The target was a DUF3027 domain-containing protein from Actinomycetes.

Target sequence: MAEHVGRSKKTLDGIHARWIARRHRNTDDLTYRDEWYDEQCGGCRFWFPLAGEMGSDYGACANGDSPFDGRVMFEHDGCAAFEEADEWVTPESM

Starting nanobody, numbered sequentially along its chain: QVQLVESGGGLVQVGGSLRLSCVVSGSDLDYYTLGWYRQAPGKRREMVADINYYGRTYYAGSVKGRFTISRDNAKKTSYLQMNNVKPEDTGVYYCRLRSYGVYWGQGTQVTVSS

Predicted structure:
């Protein structure tokens, strides 16, 4: 019987490697704008972190005005509809 | 108020090693991410590495395999171990803390000489 993927650190690291490769904004790209370091999904008002430790890196965007509404996003990612949260939201605080 | 103090910068020879430290003070913050960024004259600011509260790390492609980020949550300190340094690693290294907002340290100079 296969265990849930969330129980295996090795499997989670593999998932992270695949998902981070699909990010919209890559900090390694020459097109990454300096101001975007302050406008990342992890600090966005509309961020819904995933459960568990994955939620420190990935969350769903819940902004109906974003092209990424309903999509799982890396916390360094972002979009033009960013709105700063007035609190730090983690899987533990929800 | 949150303060970030970097230390450990200096001159290092190509192929050598250097360890940077960043101490967070003046904070009751929980669940923050600590990171290291760098900037050389005439170049854009570059993300180097970060580490979340649970210890998961992320590295820029240019440093992966050579640099290691770590943190000690009890000491509120982040470390950047720089091994096998190259001339392109020269620059000012900044500590970054992300929680509600983003906080930056003052920077520490790293110079790689041949």

All structures and binding effects were computed predictions, not measurements.

Trial 1 introduced R56F in CDR2, where binder Arg56 formed a salt bridge with Asp57 in a target helix. Predicted affinity fell, and the starting design remained the baseline. The variant could not be placed reliably, but phenylalanine lacks the charge needed to pair with aspartate, which probably explained the decline.

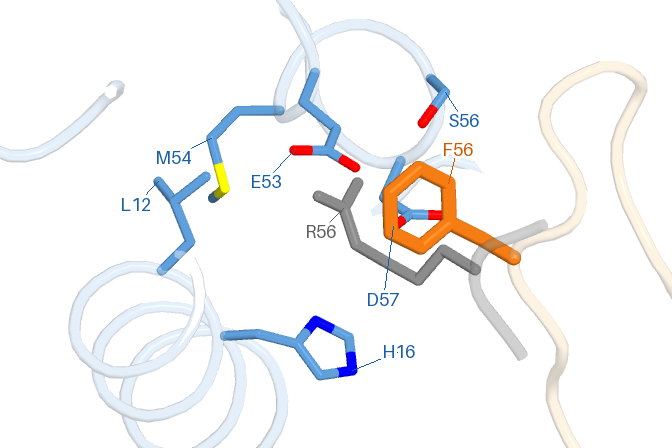
R56F near target Glu53, Ser56 and Asp57, with the old side chain gray, the new one orange and target residues blue. In every panel, a dashed line is a polar contact in that particular model; the text follows the consensus of the predictions, so the two can differ.

Trial 2 modeled R98K in CDR3, where Arg98 paired with target Glu75 and hydrogen-bonded to the Gly42 backbone. It appeared to impair binding and was dropped. The new contacts were uncertain. Lysine keeps the charge, so arginine's reach and multiple hydrogen-bond donors may have mattered.

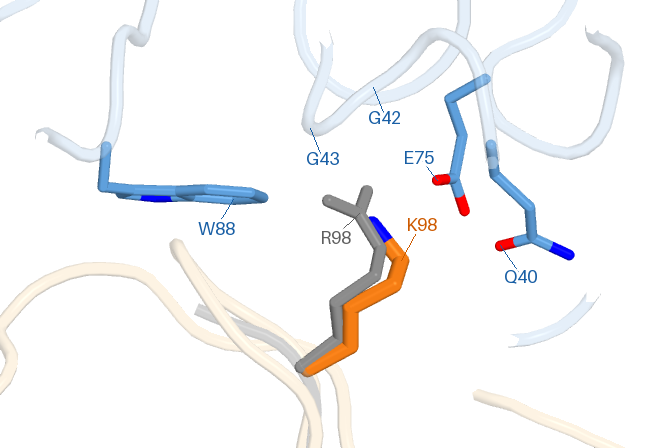
R98K laid onto the earlier pose, near target Gly42 and Glu75.

Trial 3 combined Y31K/Y54D. Tyr31 in CDR1 lay against target Glu92, and Tyr54 in CDR2 against the helical residues Glu53 and Ser56. Predicted affinity was lower than the baseline's, and the pair was discarded. No dependable model emerged, although an aspartate beside target Glu53 could have been repelled.

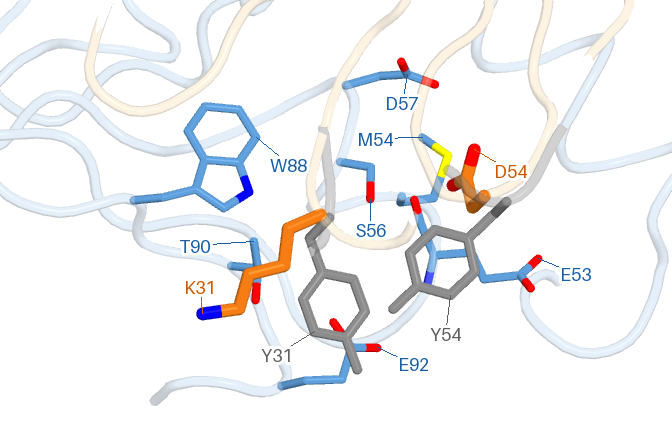
Y31K/Y54D laid onto the earlier pose, near target Glu53, Ser56 and Glu92.

In trial 4, Y54Q/S99N replaced the same Tyr54 along with CDR3 Ser99, which grazed target Trp88. The variant was a weaker predicted binder and was not kept. Its placement was unresolved. Losing the ring at 54 was a plausible cause, though the substitutions were not separated.

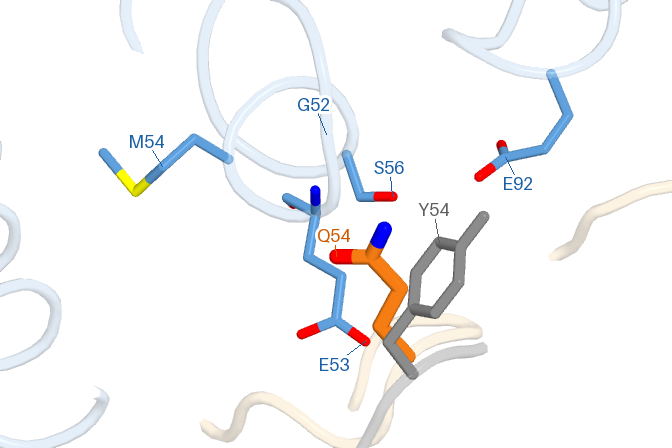
Y54Q laid onto the earlier pose, near target Glu53 and Ser56.

Trial 5 made R56S/Y58T in CDR2. Arg56 paired with target Asp57, while Tyr58 rested on Ile20, Phe74 and His76 and hydrogen-bonded to Arg23. Modeled affinity fell, leaving the baseline unchanged. The binding mode was unclear, but two short side chains probably could replace neither the salt bridge nor the broad aromatic contact.

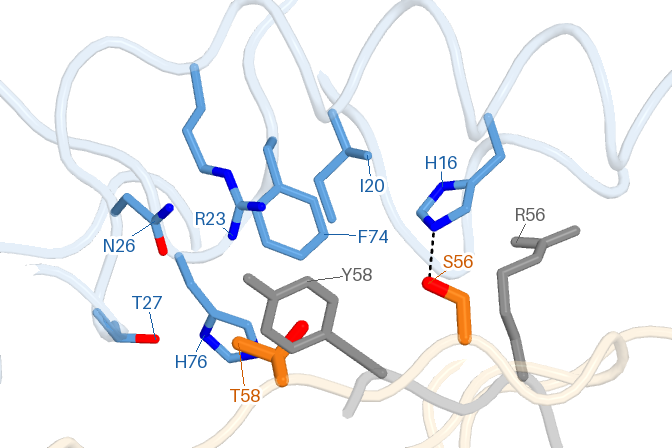
R56S/Y58T with target His16, Ile20, Arg23, Phe74 and His76.

Trial 6 modeled D50N/Y54T. Asp50 in CDR2 hydrogen-bonded to target His76 while sitting near the like-charged Glu75, and Tyr54 covered Glu53 and Ser56. The pair appeared to impair binding severely and was dropped. No trustworthy structure accounted for so large a loss. Any relief of charge repulsion was apparently outweighed, perhaps by a weaker bond to His76 or the missing ring.

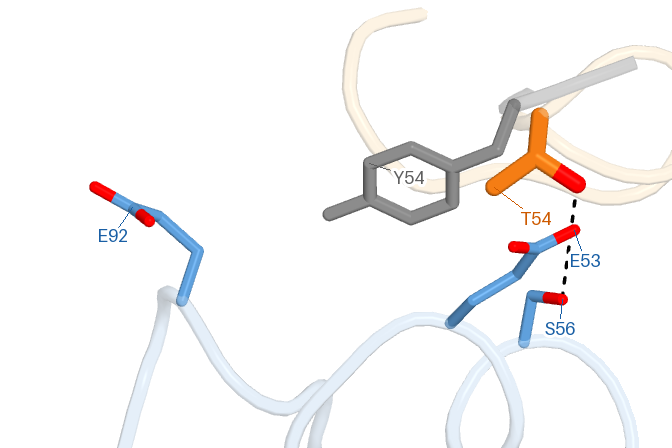
Y54T near target Glu53, Ser56 and Glu92.

Trial 7 combined N52H/Y54R in CDR2. Asn52 hydrogen-bonded to target Asp57 and, like Tyr54, touched Ser56. Computed affinity was lower, and neither substitution was retained. With the docking uncertain, the cause stayed open: histidine may have fitted poorly, or a positive charge near target Glu53 may not have compensated for the ring.

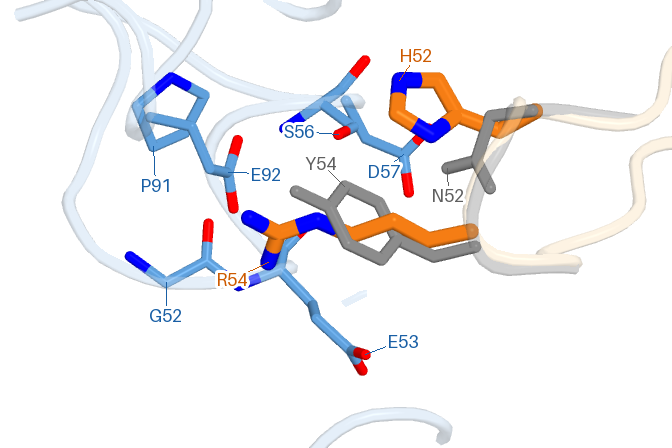
N52H/Y54R laid onto the earlier pose, near target Glu53, Ser56 and Asp57.

In trial 8, Y31H/R56Y replaced the binder's partners for target Glu92 and Asp57, respectively. The variant was a weaker predicted binder and was set aside. Its contacts could not be assigned, but the result was consistent with a need for positive charge at 56.

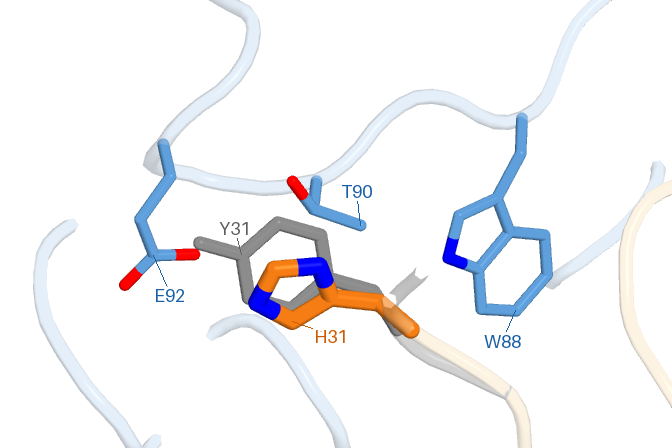
Y31H laid onto the earlier pose, near target Trp88, Thr90 and Glu92.

Trial 9 introduced R96T in CDR3, where Arg96 hydrogen-bonded to target Gln40 and the backbone of target Tyr37. Predicted affinity fell, so arginine stayed. The complex was poorly defined, but threonine was probably too short to reach either partner.

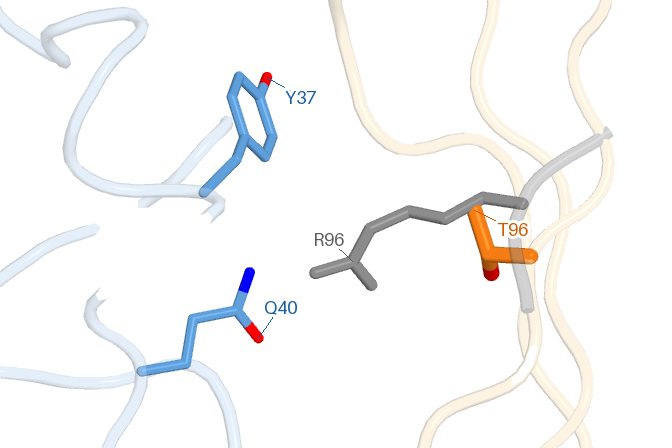
R96T near target Tyr37 and Gln40.

Trial 10 modeled Y54F/Y100F, removing the hydroxyls from Tyr54, which faced target Glu53 and Ser56, and CDR3 Tyr100, which leaned on Trp88. Binding appeared essentially unaffected, and the baseline stood. Phe54 kept both contacts, Phe100 touched target Glu87 and Trp88, and binder Tyr31 gained a hydrogen bond to Glu92. Neither hydroxyl seemed essential.

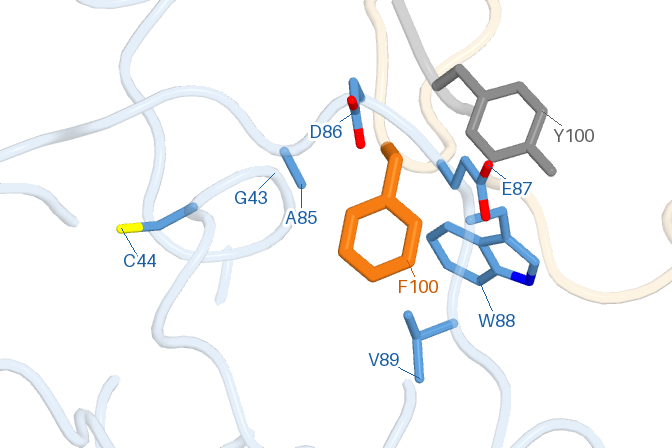
Y100F near target Asp86, Glu87 and Trp88.

Trial 11 combined Y32R/Y100S. Tyr32 in CDR1 had no persistent target contact, while Tyr100 met Trp88. Predicted affinity was much higher, and this variant became the baseline. Arg32 lay against target Trp88, and Ser100 touched Glu87 and Trp88. Arginine can stack on an indole ring and suits acidic surroundings, while serine may have eased the approach of CDR3. This trial alone could not apportion the gain.

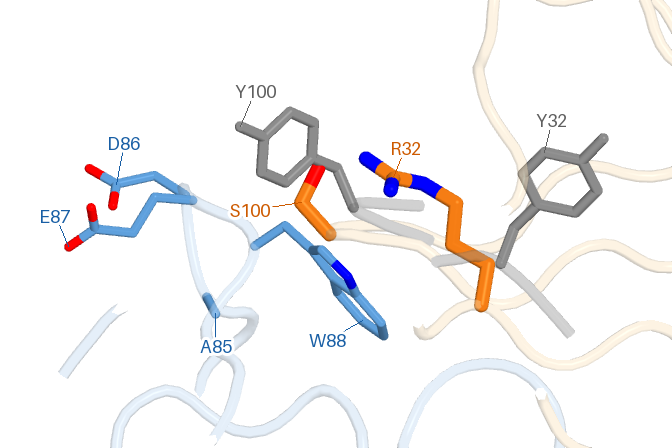
Y32R/Y100S near target Asp86, Glu87 and Trp88.

In trial 12, Y31L/G101K replaced Tyr31, which now touched target Trp88 and Thr90 and hydrogen-bonded to Glu92, and CDR3 Gly101, which brushed Glu84. The variant was a stronger predicted binder and became the baseline. Leu31 made no lasting contact, and Lys101 only skimmed target Glu84 and Asp86. Binder Asp30 picked up a contact with Trp88 as Ser100 lost one, and Arg32 gained a hydrogen bond to the target Gly42 backbone. A repositioned CDR1, or lysine's attraction to the acidic loop, may have been responsible.

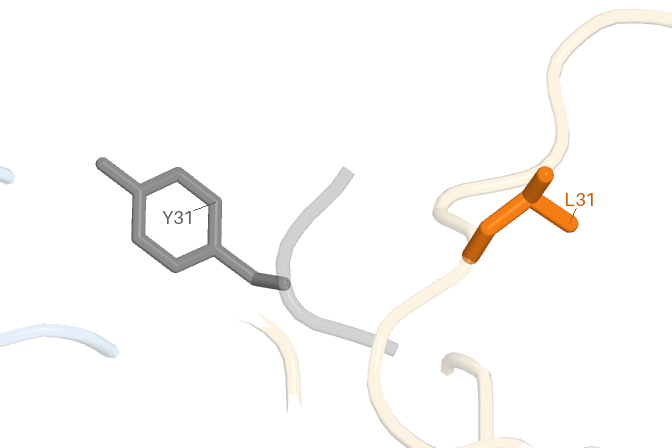
Y31L with the old binder laid onto the new pose, and no target residue close enough to draw.

Trial 13 introduced L29V in CDR1, where Leu29 had no regular contact with the target. Modeled affinity rose, and the substitution joined the baseline. Val29 also stayed off the interface, so contacts did not explain the gain. An effect on loop shape was possible.

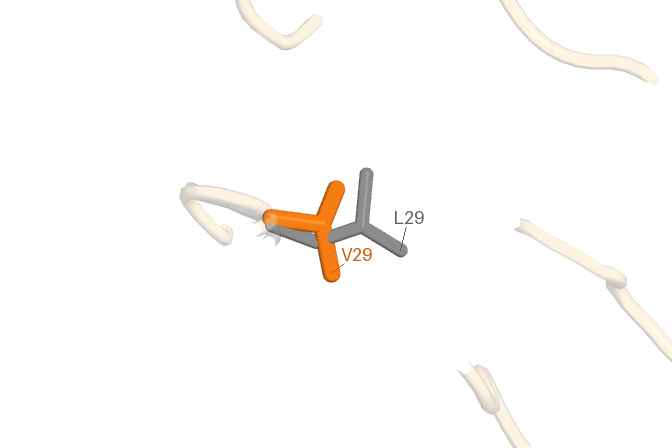
L29V, with no target residue close enough to draw.

Trial 14 modeled R56V/Y58F. Arg56 now formed salt bridges with target Asp13, Glu53 and Asp57 and touched His16, while Tyr58 contacted Ile20 and His76 and hydrogen-bonded to Arg23. The pair appeared to impair binding and was dropped. Val56 merely touched Asp57, and Phe58 met Ile20, Phe74 and His76 without the Arg23 bond. Binder Arg45 and Asn52 also lost contacts. The missing polar interactions probably outweighed a new salt bridge from binder Arg96 to target Asp38.

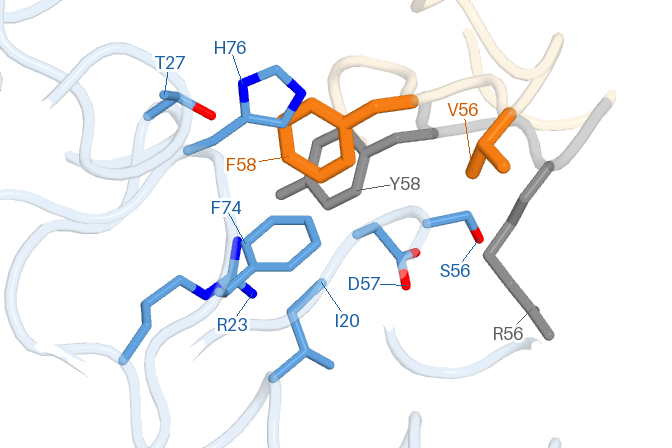
R56V/Y58F near target Ile20, Arg23, Asp57, Phe74 and His76.

Trial 15 combined R32Y/S100N. Arg32 engaged target Trp88 and the Gly42 backbone, and Ser100 shared a main-chain hydrogen bond with Glu87. Computed affinity was much lower, and the baseline was retained. Tyr32 touched target Trp88 and Thr90 without bonding to Gly42, Asn100 only grazed the loop from Ala85 to Trp88, and binder Arg98 lost a salt bridge to Glu84. Either substitution could have loosened the hold on this loop.

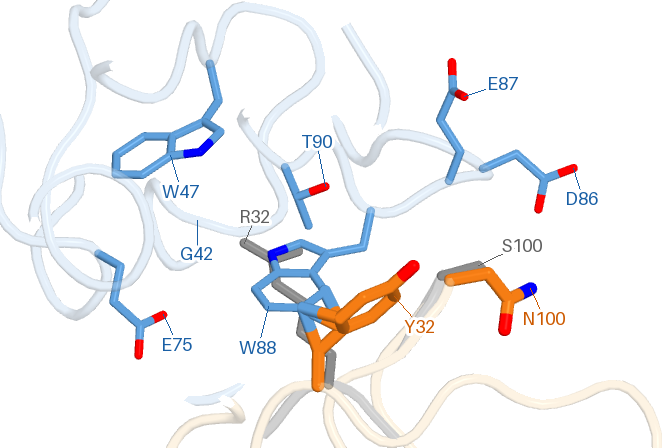
R32Y/S100N near target Gly42, Glu87, Trp88 and Thr90.

In trial 16, R32Y/R96A replaced Arg32, the partner of target Gly42 and Trp88, and Arg96, the partner of target Tyr37 and Gln40. The variant was a far weaker predicted binder and was discarded. Tyr32 retained only Trp88, Ala96 fell out of contact, and binder Arg45 and Asn52 lost hydrogen bonds. New bonds from binder Tyr54 to target Glu92 and from Tyr58 to target Thr27 apparently did not compensate.

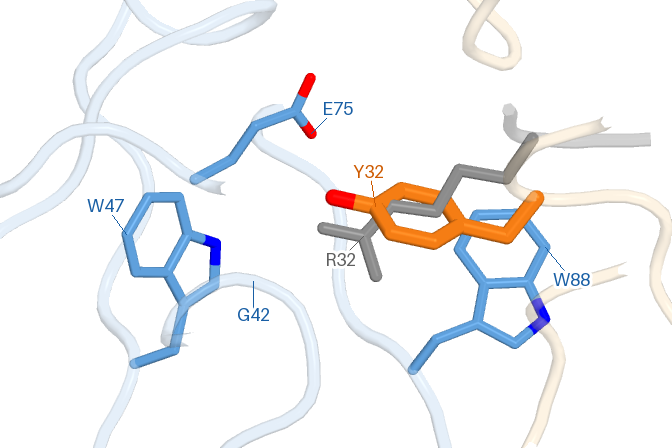
R32Y near target Gly42, Trp47, Glu75 and Trp88.

Trial 17 introduced R32Y alone, again replacing the arginine that met target Gly42 and Trp88. Predicted affinity fell sharply, and arginine was kept. Tyr32 touched Trp88 and Thr90, but the Gly42 bond and binder Arg98's salt bridge to target Glu84 disappeared. Arginine's charge and backbone hydrogen bond therefore seemed to matter more than contact with Trp88 alone. This reversion could account for the losses in trials 15 and 16, leaving the effects of S100N and R96A unknown.

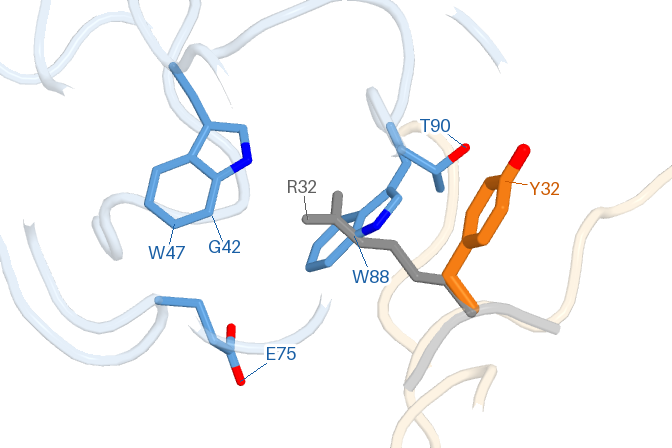
R32Y near target Gly42, Glu75, Trp88 and Thr90.

The best design was that of trial 13, carrying L29V/Y31L/Y32R/Y100S/G101K. It had a confidently modeled interface and was predicted to bind far better than the starting nanobody.

Final sequence: QVQLVESGGGLVQVGGSLRLSCVVSGSDVDLRTLGWYRQAPGKRREMVADINYYGRTYYAGSVKGRFTISRDNAKKTSYLQMNNVKPEDTGVYYCRLRSSKVYWGQGTQVTVSS

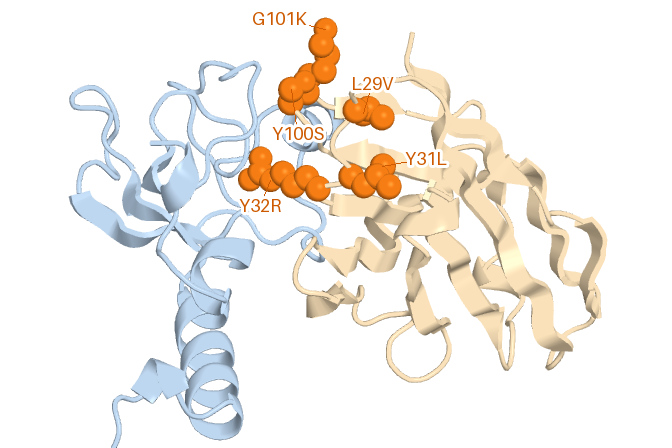
The final complex, with the target pale blue, the binder pale orange and side chains differing from the start as orange spheres.

Against this acidic target, the predictions favored arginine at four binder positions, each supported by a single substitution: 32 against target Gly42 and Trp88, 56 among Asp13, Glu53 and Asp57, 96 beside Tyr37 and Gln40, and 98 near Glu75 or Glu84. Paired substitutions suggested, less firmly, keeping an aromatic ring at 54, tyrosine at 58 and the hydrogen-bonding Asp50 and Asn52. Serine at 100, leucine at 31 and lysine at 101 accompanied gains without being isolated, whereas valine at 29 helped on its own. The binder's framework residues Tyr37, Arg45 and Met47, which met target Tyr37 and Asp34, went untested. The predictions argued against replacing the four arginines with uncharged residues, or even with lysine at 98, and against giving up the rings at 54 and 58.